Minibinder variants against a DksA C4-type domain-containing protein

The target was a DksA C4-type domain-containing protein from Actinomycetota.

Target sequence: MDPDRARQLLVAERKRIEQALSQRAHEDTGEPADEEDPGNQATELYQDELDEGFADDLREELAAVERAEARLAAGTYGLSVESGKPIPDERLEALPTAERTVEEEQAR

Starting binder sequence: SDAELMEFIETIEKSAKEMKKEAKQGKNLQNVRRKLRESNQILQRLAAVVPNKKIKKAMEELIATIQKLMKMLRKAMKAQKAAKAANGQ

Structure prediction before any mutation:
């Protein structure tokens, strides 16, 4: 995969994750109906019961972005950390932080 | 390509059966959680852009299977945490 494309994907992924973490923090301040979508409010109340697991998932995703950025800087991005095999570009487009092929990841 | 997408789907389907077994046994729950989250993210992103309706439907069915497994896993992890707290470690 082109290193510039990889950087673009990782920047977008980091921005998405950081925005999700920030938005959860703002919702905890008791911000009322400025969200304007009643369906979103119902979803937020449901997810508040599961918030701890969701925030932990987001933090793990951010750590994975950081590891992928390190691999990009080292020139090893797009290679499995386990086997050195190329990770398909389709997988990297859908999961820019992928460290292994799908077969390797699922066998763990 | 459509062939690569179908091979990917088959890989995840096979792995989902094993992950269900591991979740029921209470083993490797962190690894199962990671696998389920990654598979869900990839499938949702691919299903949104895949033009082949048959492949898209297969992905959507697999997403539903994975989300059921994620729900089962969350219940198992929550129950395990509650049991530890009740025992007073």
């Amino acid at each position: 995969m082109d290193p510039d494309r990889a950087r673009q994907l990782l920047v977008a992924e980091r921005k998405r994750i950081e925005q999700a973490l920030s938005q959860r923090a703002h919702e905890d301040t008791g911000e009322p109906a400025d969200e304007e979508d009643p369906g979103n409010q119902a979803t937020e109340l449901y997810q508040d019961e599961l918030d701890e697991g969701f925030a932990d998932d987001l933090r793990e995703e951010l750590a994975a972005v950081e590891r992928a950025e390190a691999r990009l800087a080292a020139g090893t991005y797009g290679l499995s950390v386990e086997s050195g095999k190329p990770i398909p570009d389709e997988r990297l487009e859908a999961l820019p932080t992928a460290e292994r092929t799908v077969e390797e990841e699922q066998a763990r | 390509s459509d062939a690569e997408l179908m091979e990917f789907i088959e890989t995840i389907e096979k792995s989902a059966k094993e992950m269900k077994k591991e979740a029921k046994q209470g083993k490797n729950l962190q690894n199962v959680r990671r696998k389920l989250r990654e598979s869900n993210q990839i499938l949702q992103r691919l299903a949104a852009v895949v033009p082949n309706k048959k492949i898209k439907k297969a992905m959507e069915e697999l997403i539903a299977t994975i989300q059921k497994l994620m729900k089962m896993l969350r219940k198992a992890m929550k129950a395990q945490k509650a049991a530890k707290a009740a025992n007073g470690q």

All structures and binding effects described here were computed, and none was measured.

Step 1. Ile42Leu lowered predicted affinity relative to the starting design, which remained the running best. In binder helix 2, Ile42 had rested against target Ala94 and Leu95, whereas the leucine variant could not be placed reliably. Both side chains are hydrophobic and of similar size, so this patch was probably sensitive to where the side chain branched.

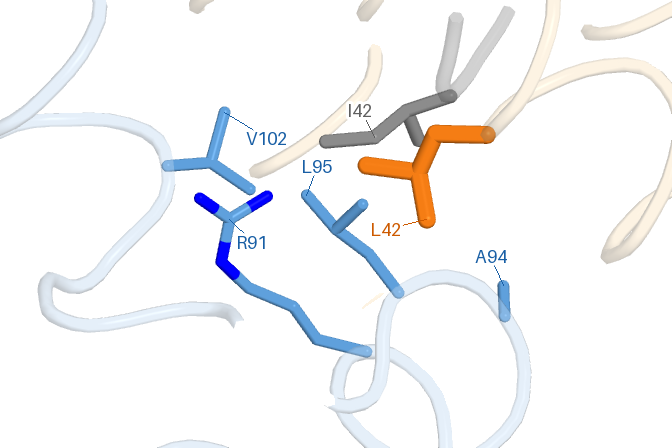
Ile42Leu near target Arg91, Ala94, Leu95 and Val102, with the old side chain in gray, the new one in orange and target residues in blue. Each close-up shows one of several predicted models, with close polar atoms joined by dashes; some don't hold up in repeat predictions, and the text doesn't count them.

Step 2. Glu4Thr was strongly favored by the calculation and became the running best. Glu4, in binder helix 1, had held a negative charge close to target Glu90. The neutral threonine packed against target Pro88 and Glu90, while binder Leu5 gained contact with Glu90 and binder Ile12 with target Val102. Relief of charge repulsion likely let the helix settle against the target.

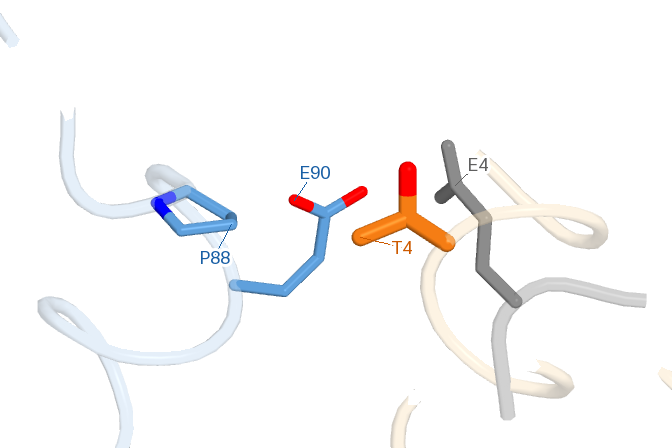
Glu4Thr beside target Pro88 and Glu90.

Step 3. Ser15Tyr was far inferior to the running best by the score and was dropped. Ser15, in binder helix 1, had lain against target Gln106 and hydrogen-bonded to it. No dependable complex emerged with tyrosine, whose ring was probably too bulky for a place occupied by a small hydroxyl side chain.

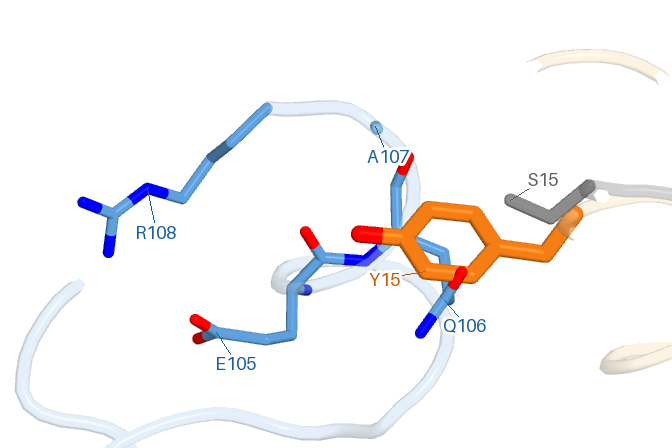
Ser15Tyr laid onto the earlier design's pose, with target Glu105, Gln106, Ala107 and Arg108.

Step 4. With Phe8Gly, predicted affinity decreased sharply, and the edit was not kept. The Phe8 ring in binder helix 1 had covered target Val102, but glycine made no lasting contact. The binder shifted: its Ser1 and Thr4 lost their hold on the target's Pro88 and Glu90 region, while its Arg37 and Arg74 gained contacts around target Gly53, Asp57 and Glu61. The ring appeared to anchor helix 1, and glycine may also have destabilized the helix itself.

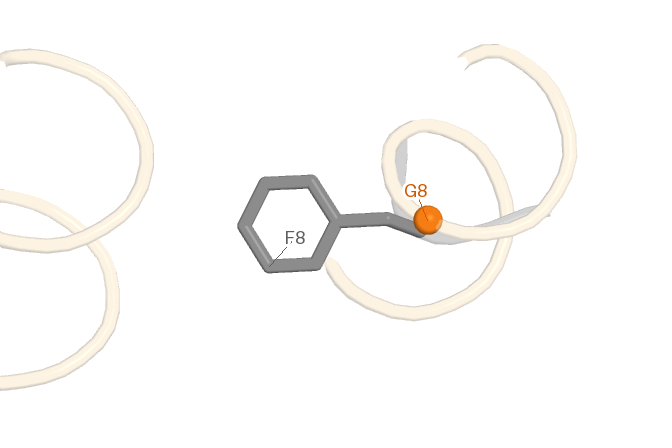
Phe8Gly, with the old binder laid onto the new pose.

Step 5. The calculation strongly disfavored Glu38Ser, so the running best stood. Glu38, in binder helix 2, had formed a salt bridge with target Arg91 and leaned on target Leu95 and Glu105. The serine variant had no well-defined binding position. The bridge and packing evidently outweighed any repulsion from the nearby Glu105.

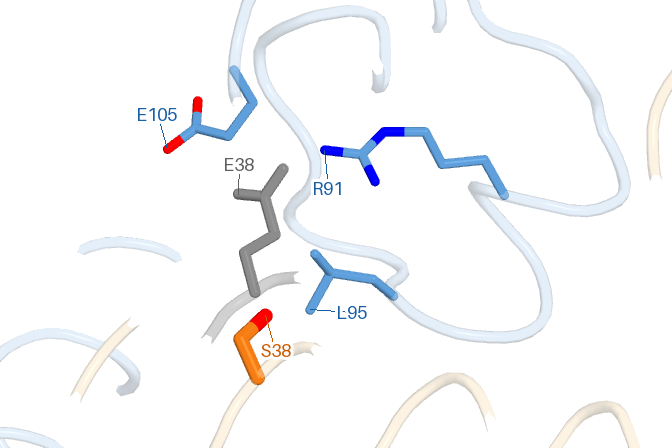
Glu38Ser among target Arg91, Leu95 and Glu105.

Step 6. Arg45Ala caused a large decrease in predicted affinity and was set aside. From binder helix 2, Arg45 had paired with target Glu13, packed against target Ala94 and hydrogen-bonded to the Ala94 backbone, despite the like charge of target Arg16 nearby. Alanine could supply neither polar interaction, which may explain why the variant's placement was uncertain.

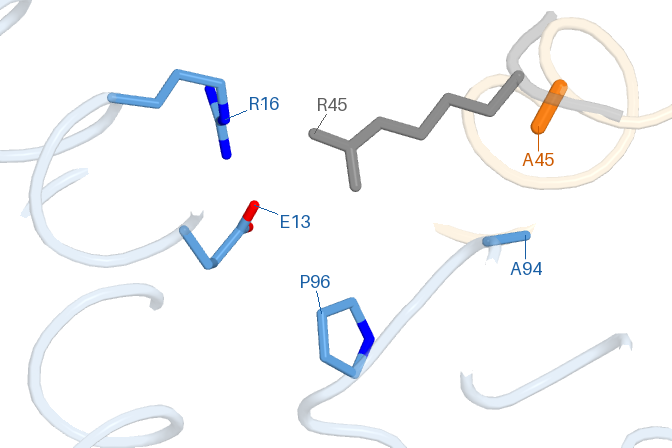
Arg45Ala with target Glu13, Arg16, Ala94 and Pro96.

Step 7. Gln41Met increased predicted affinity and was carried into the running best. Gln41, in binder helix 2, had only grazed target Glu13, Arg16, Ala94 and Leu95, and methionine made similarly light contact with Arg16 and Leu95. These contacts did not clearly explain the gain, though a nonpolar side chain may have been a better neighbor for Leu95.

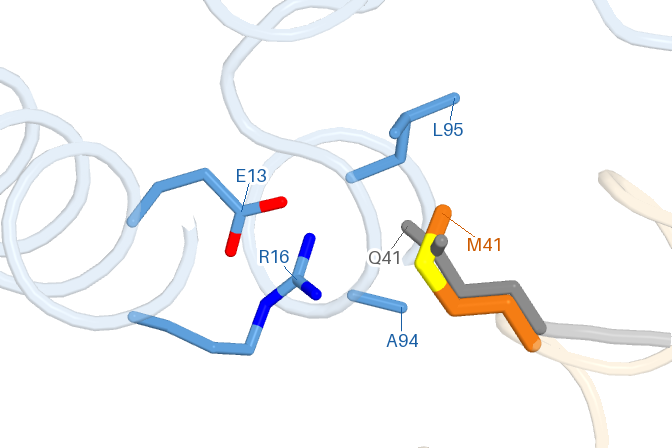
Gln41Met near target Glu13, Arg16, Ala94 and Leu95.

Step 8. Glu38Asp proved far inferior by the score, and glutamate stayed. Aspartate preserved the negative charge on binder helix 2, yet, as with serine, no trustworthy complex was modelled. Charge alone therefore seemed insufficient. Glutamate's extra methylene was probably needed to reach target Arg91 and lie against target Leu95.

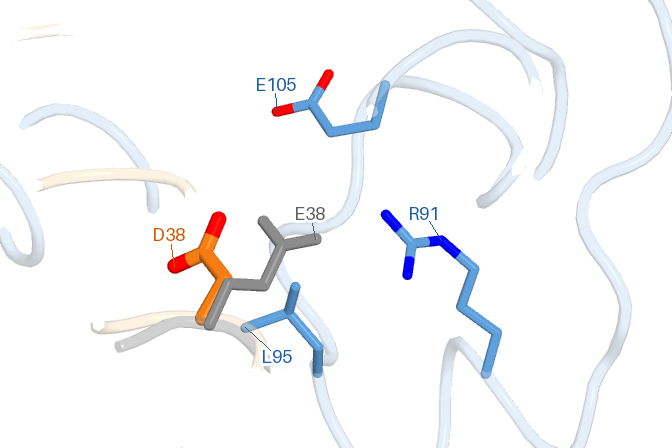
Glu38Asp among target Arg91, Leu95 and Glu105.

Step 9. Lys35Met was heavily disfavored by the calculation and was discarded. Lys35, in binder helix 2, had packed against target Gln106 and Arg108 and hydrogen-bonded to their backbone. Methionine offered only packing, against target Glu105 and Gln106. Binder Phe8 moved from target Val102 to Arg91, binder Ser1 and Thr4 lost contacts, and binder Glu18 and Glu22 reached Gln106. Losing the amine's hydrogen bonds plausibly unsettled the wider interface.

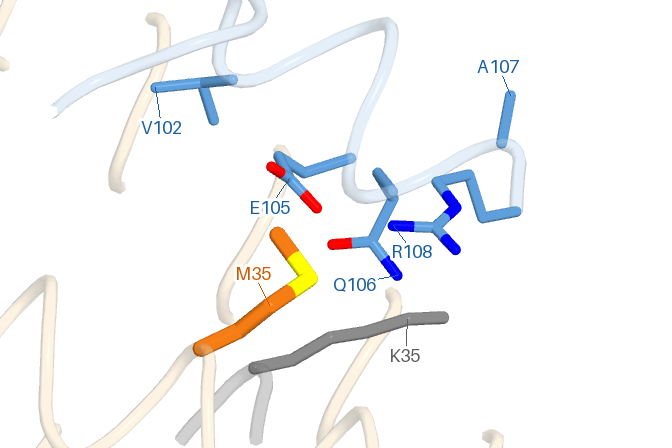
Lys35Met with target Val102 and Glu105 through Arg108.

Step 10. Arg37Lys was superior by the score and gave the new running best. Arg37, in binder helix 2, had lain against target Asp57 and formed salt bridges with it and Glu61. Lysine kept the Asp57 bridge, packed against target Leu50 and hydrogen-bonded to the backbone of target Glu49 and Asp51. Binder Arg33 switched its backbone hydrogen bond from target Glu52 to Glu49, and binder Thr11 gained a hydrogen bond to target Glu103. The compact amine may have fitted this loop better than the broad guanidinium group.

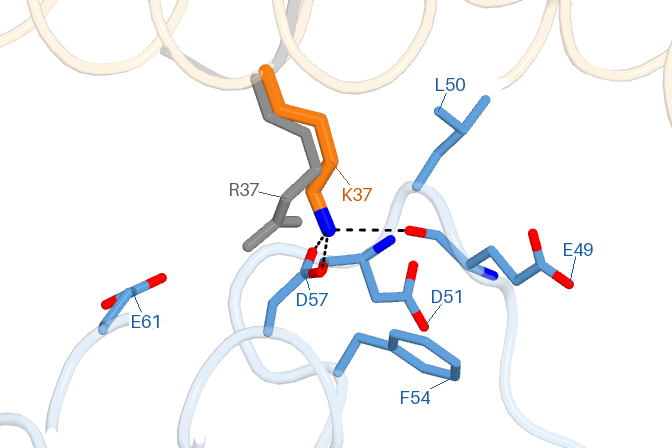
Arg37Lys with target Glu49, Leu50, Asp51, Phe54, Asp57 and Glu61.

Step 11. Thr11Val left predicted affinity essentially unchanged and was not adopted. Thr11, in binder helix 1, had touched target Val102 and Glu103, with a hydrogen bond to the latter. Valine gave up that bond but extended the packing to target Gln106. Binder Phe8 gained contact with target Pro88 and Glu90, while binder Ile12 and Asn31 lost contacts and binder Glu7 approached the like charge of Glu103. The gains and losses apparently cancelled.

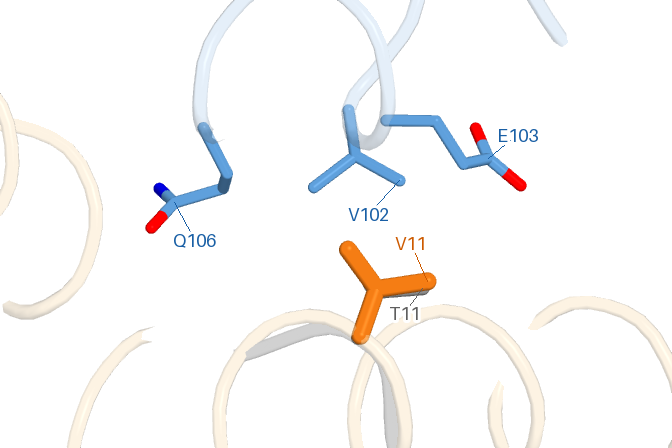
Thr11Val beside target Val102, Glu103 and Gln106.

Step 12. Met77Val decreased predicted affinity, so methionine was retained. Met77 had reached from binder helix 3 to target Glu49, whereas the shorter valine held no consistent contact. Binder Arg33 also lost its packing and backbone hydrogen bond with Glu49, and binder Ile12 came away from target Gln106. The long side chain may have helped hold the Glu49 loop in place.

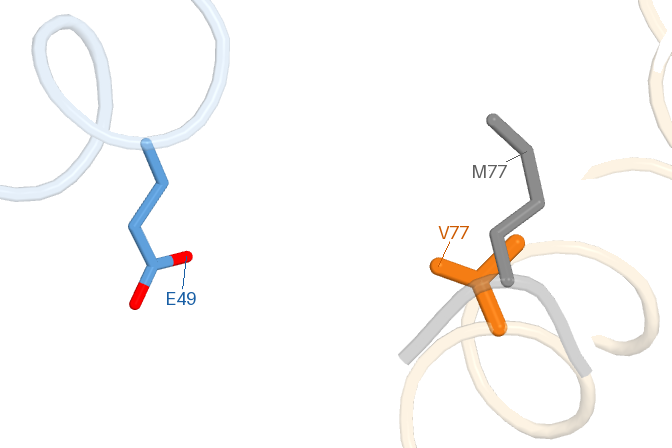
Met77Val and target Glu49.

Step 13. For Lys35His, predicted affinity fell steeply, leaving the running best as it was. In that design, Lys35 of binder helix 2 lay against target Gln106 and hydrogen-bonded to its backbone. The histidine variant could not be positioned with confidence. Together with the methionine result, this suggested a need for both lysine's reach and its charged hydrogen-bond donor.

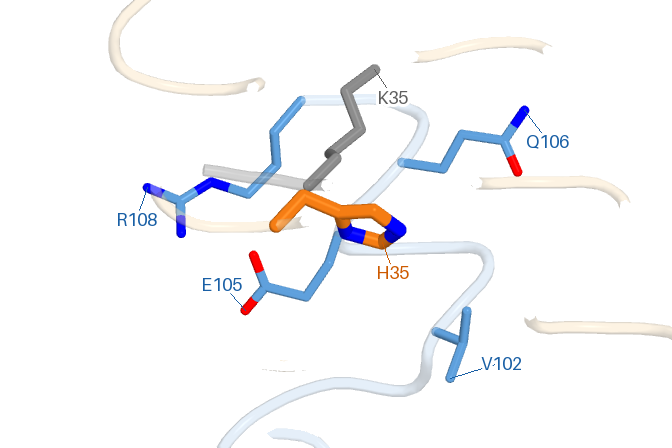
Lys35His near target Val102, Glu105, Gln106 and Arg108.

Step 14. Ser39Thr was about level with the running best by the score, and serine stayed. Both residues hydrogen-bonded from binder helix 2 to target Gln106. The hydroxyl was preserved, and the added methyl seemed to be tolerated without benefit.

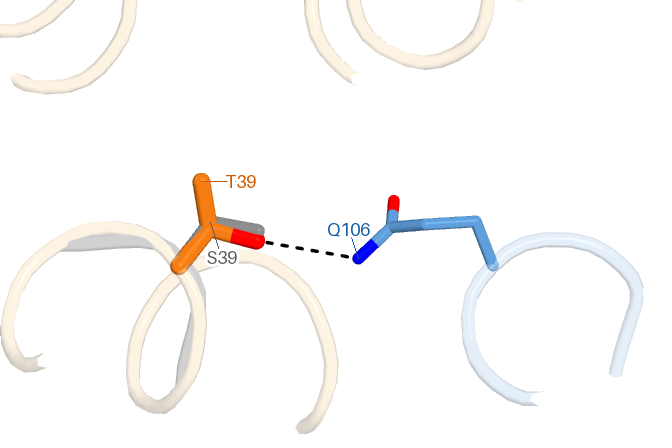
Ser39Thr and target Gln106.

Step 15. Arg34Leu was strongly disfavored by the calculation and went no further. Arg34, in binder helix 2, had formed a salt bridge with target Glu105 while sitting near the positive target Arg108. Leucine yielded no reliable binding arrangement, which suggested that the bridge was worth more than any relief of repulsion.

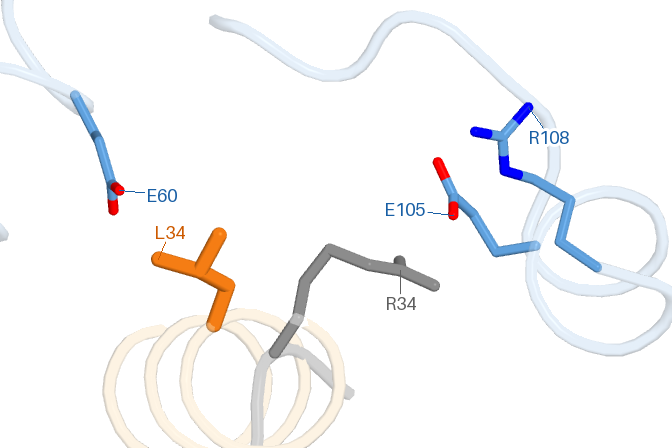
Arg34Leu with target Glu60, Glu105 and Arg108.

Step 16. Arg33Gln greatly decreased predicted affinity and was not carried forward. From binder helix 2, Arg33 had formed salt bridges with target Glu49 and Asp57, also resting on Glu49 and hydrogen-bonding to its backbone. With glutamine the complex was poorly defined. A shorter, neutral amide presumably could not replace a positive charge shared between those carboxylates.

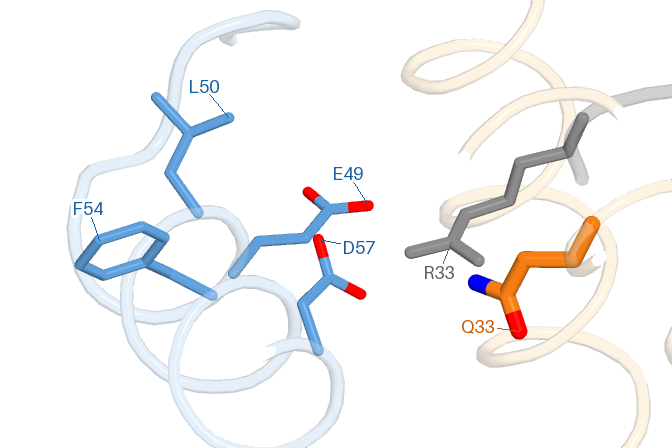
Arg33Gln near target Glu49, Leu50, Phe54 and Asp57.

Step 17. Arg34Ala was far inferior by the score, and the running best held. Like leucine, alanine removed the salt bridge from binder helix 2 to target Glu105 and left the binder's position unresolved. Since small and bulky nonpolar residues fared alike, loss of the charged group was a likelier cause than crowding.

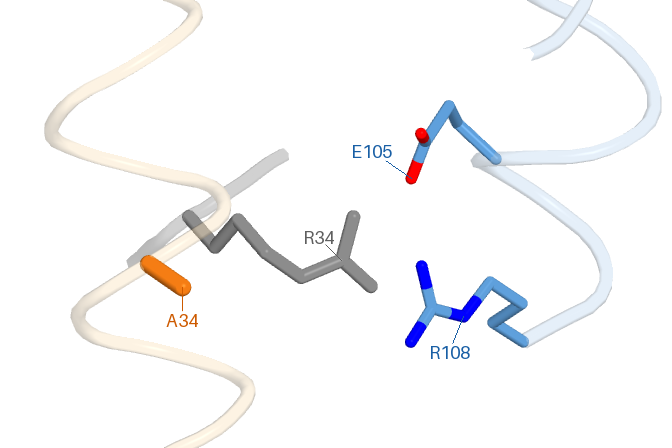
Arg34Ala beside target Glu105 and Arg108.

The best design overall was Glu4Thr+Arg37Lys+Gln41Met, from step 10. It was far superior to the start by the score, and its interface was predicted with confidence.

Final binder sequence: SDATLMEFIETIEKSAKEMKKEAKQGKNLQNVRRKLKESNMILQRLAAVVPNKKIKKAMEELIATIQKLMKMLRKAMKAQKAAKAANGQ

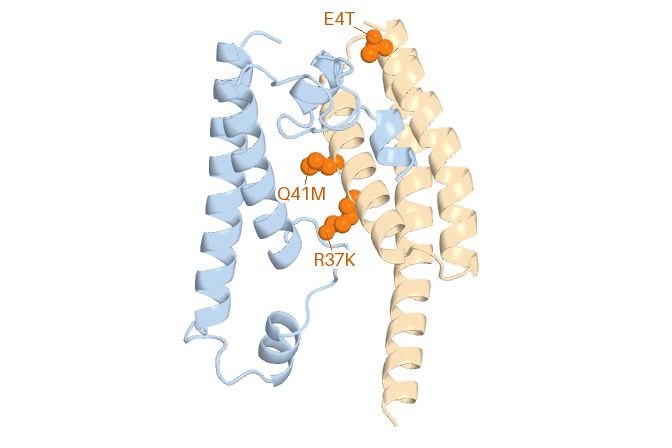
The whole final complex, with the target in pale blue, the binder in pale orange and side chains that differ from the start as orange spheres.

The predictions favored a binder whose helix 2 met this acidic target with long, charged side chains. Binder Arg33 and Lys37 engaged the target's Glu49 loop and Asp57, with lysine preferred over arginine at position 37. Binder Arg34, Lys35 and Arg45 met target Glu105, the Gln106 backbone and Glu13, respectively, and binder Glu38 paired with target Arg91. Around target Ala94 and Leu95, the calculation preferred the binder's nonpolar Ile42 and Met41.

On the flanking helices, the predictions favored a neutral binder Thr4 beside target Glu90, bulky Phe8 on target Val102, small polar Ser15 at target Gln106 and long Met77 against target Glu49. Binder positions 11 and 39 tolerated valine and threonine, respectively. The calculation argued against placing an acid at position 4, adding a bulky ring at 15, trimming the side chain at 8 or 77, or neutralizing the charged contacts of helix 2. Even conservative edits at 38 and 42 reduced predicted affinity, so length and shape appeared to matter there as well as chemical class.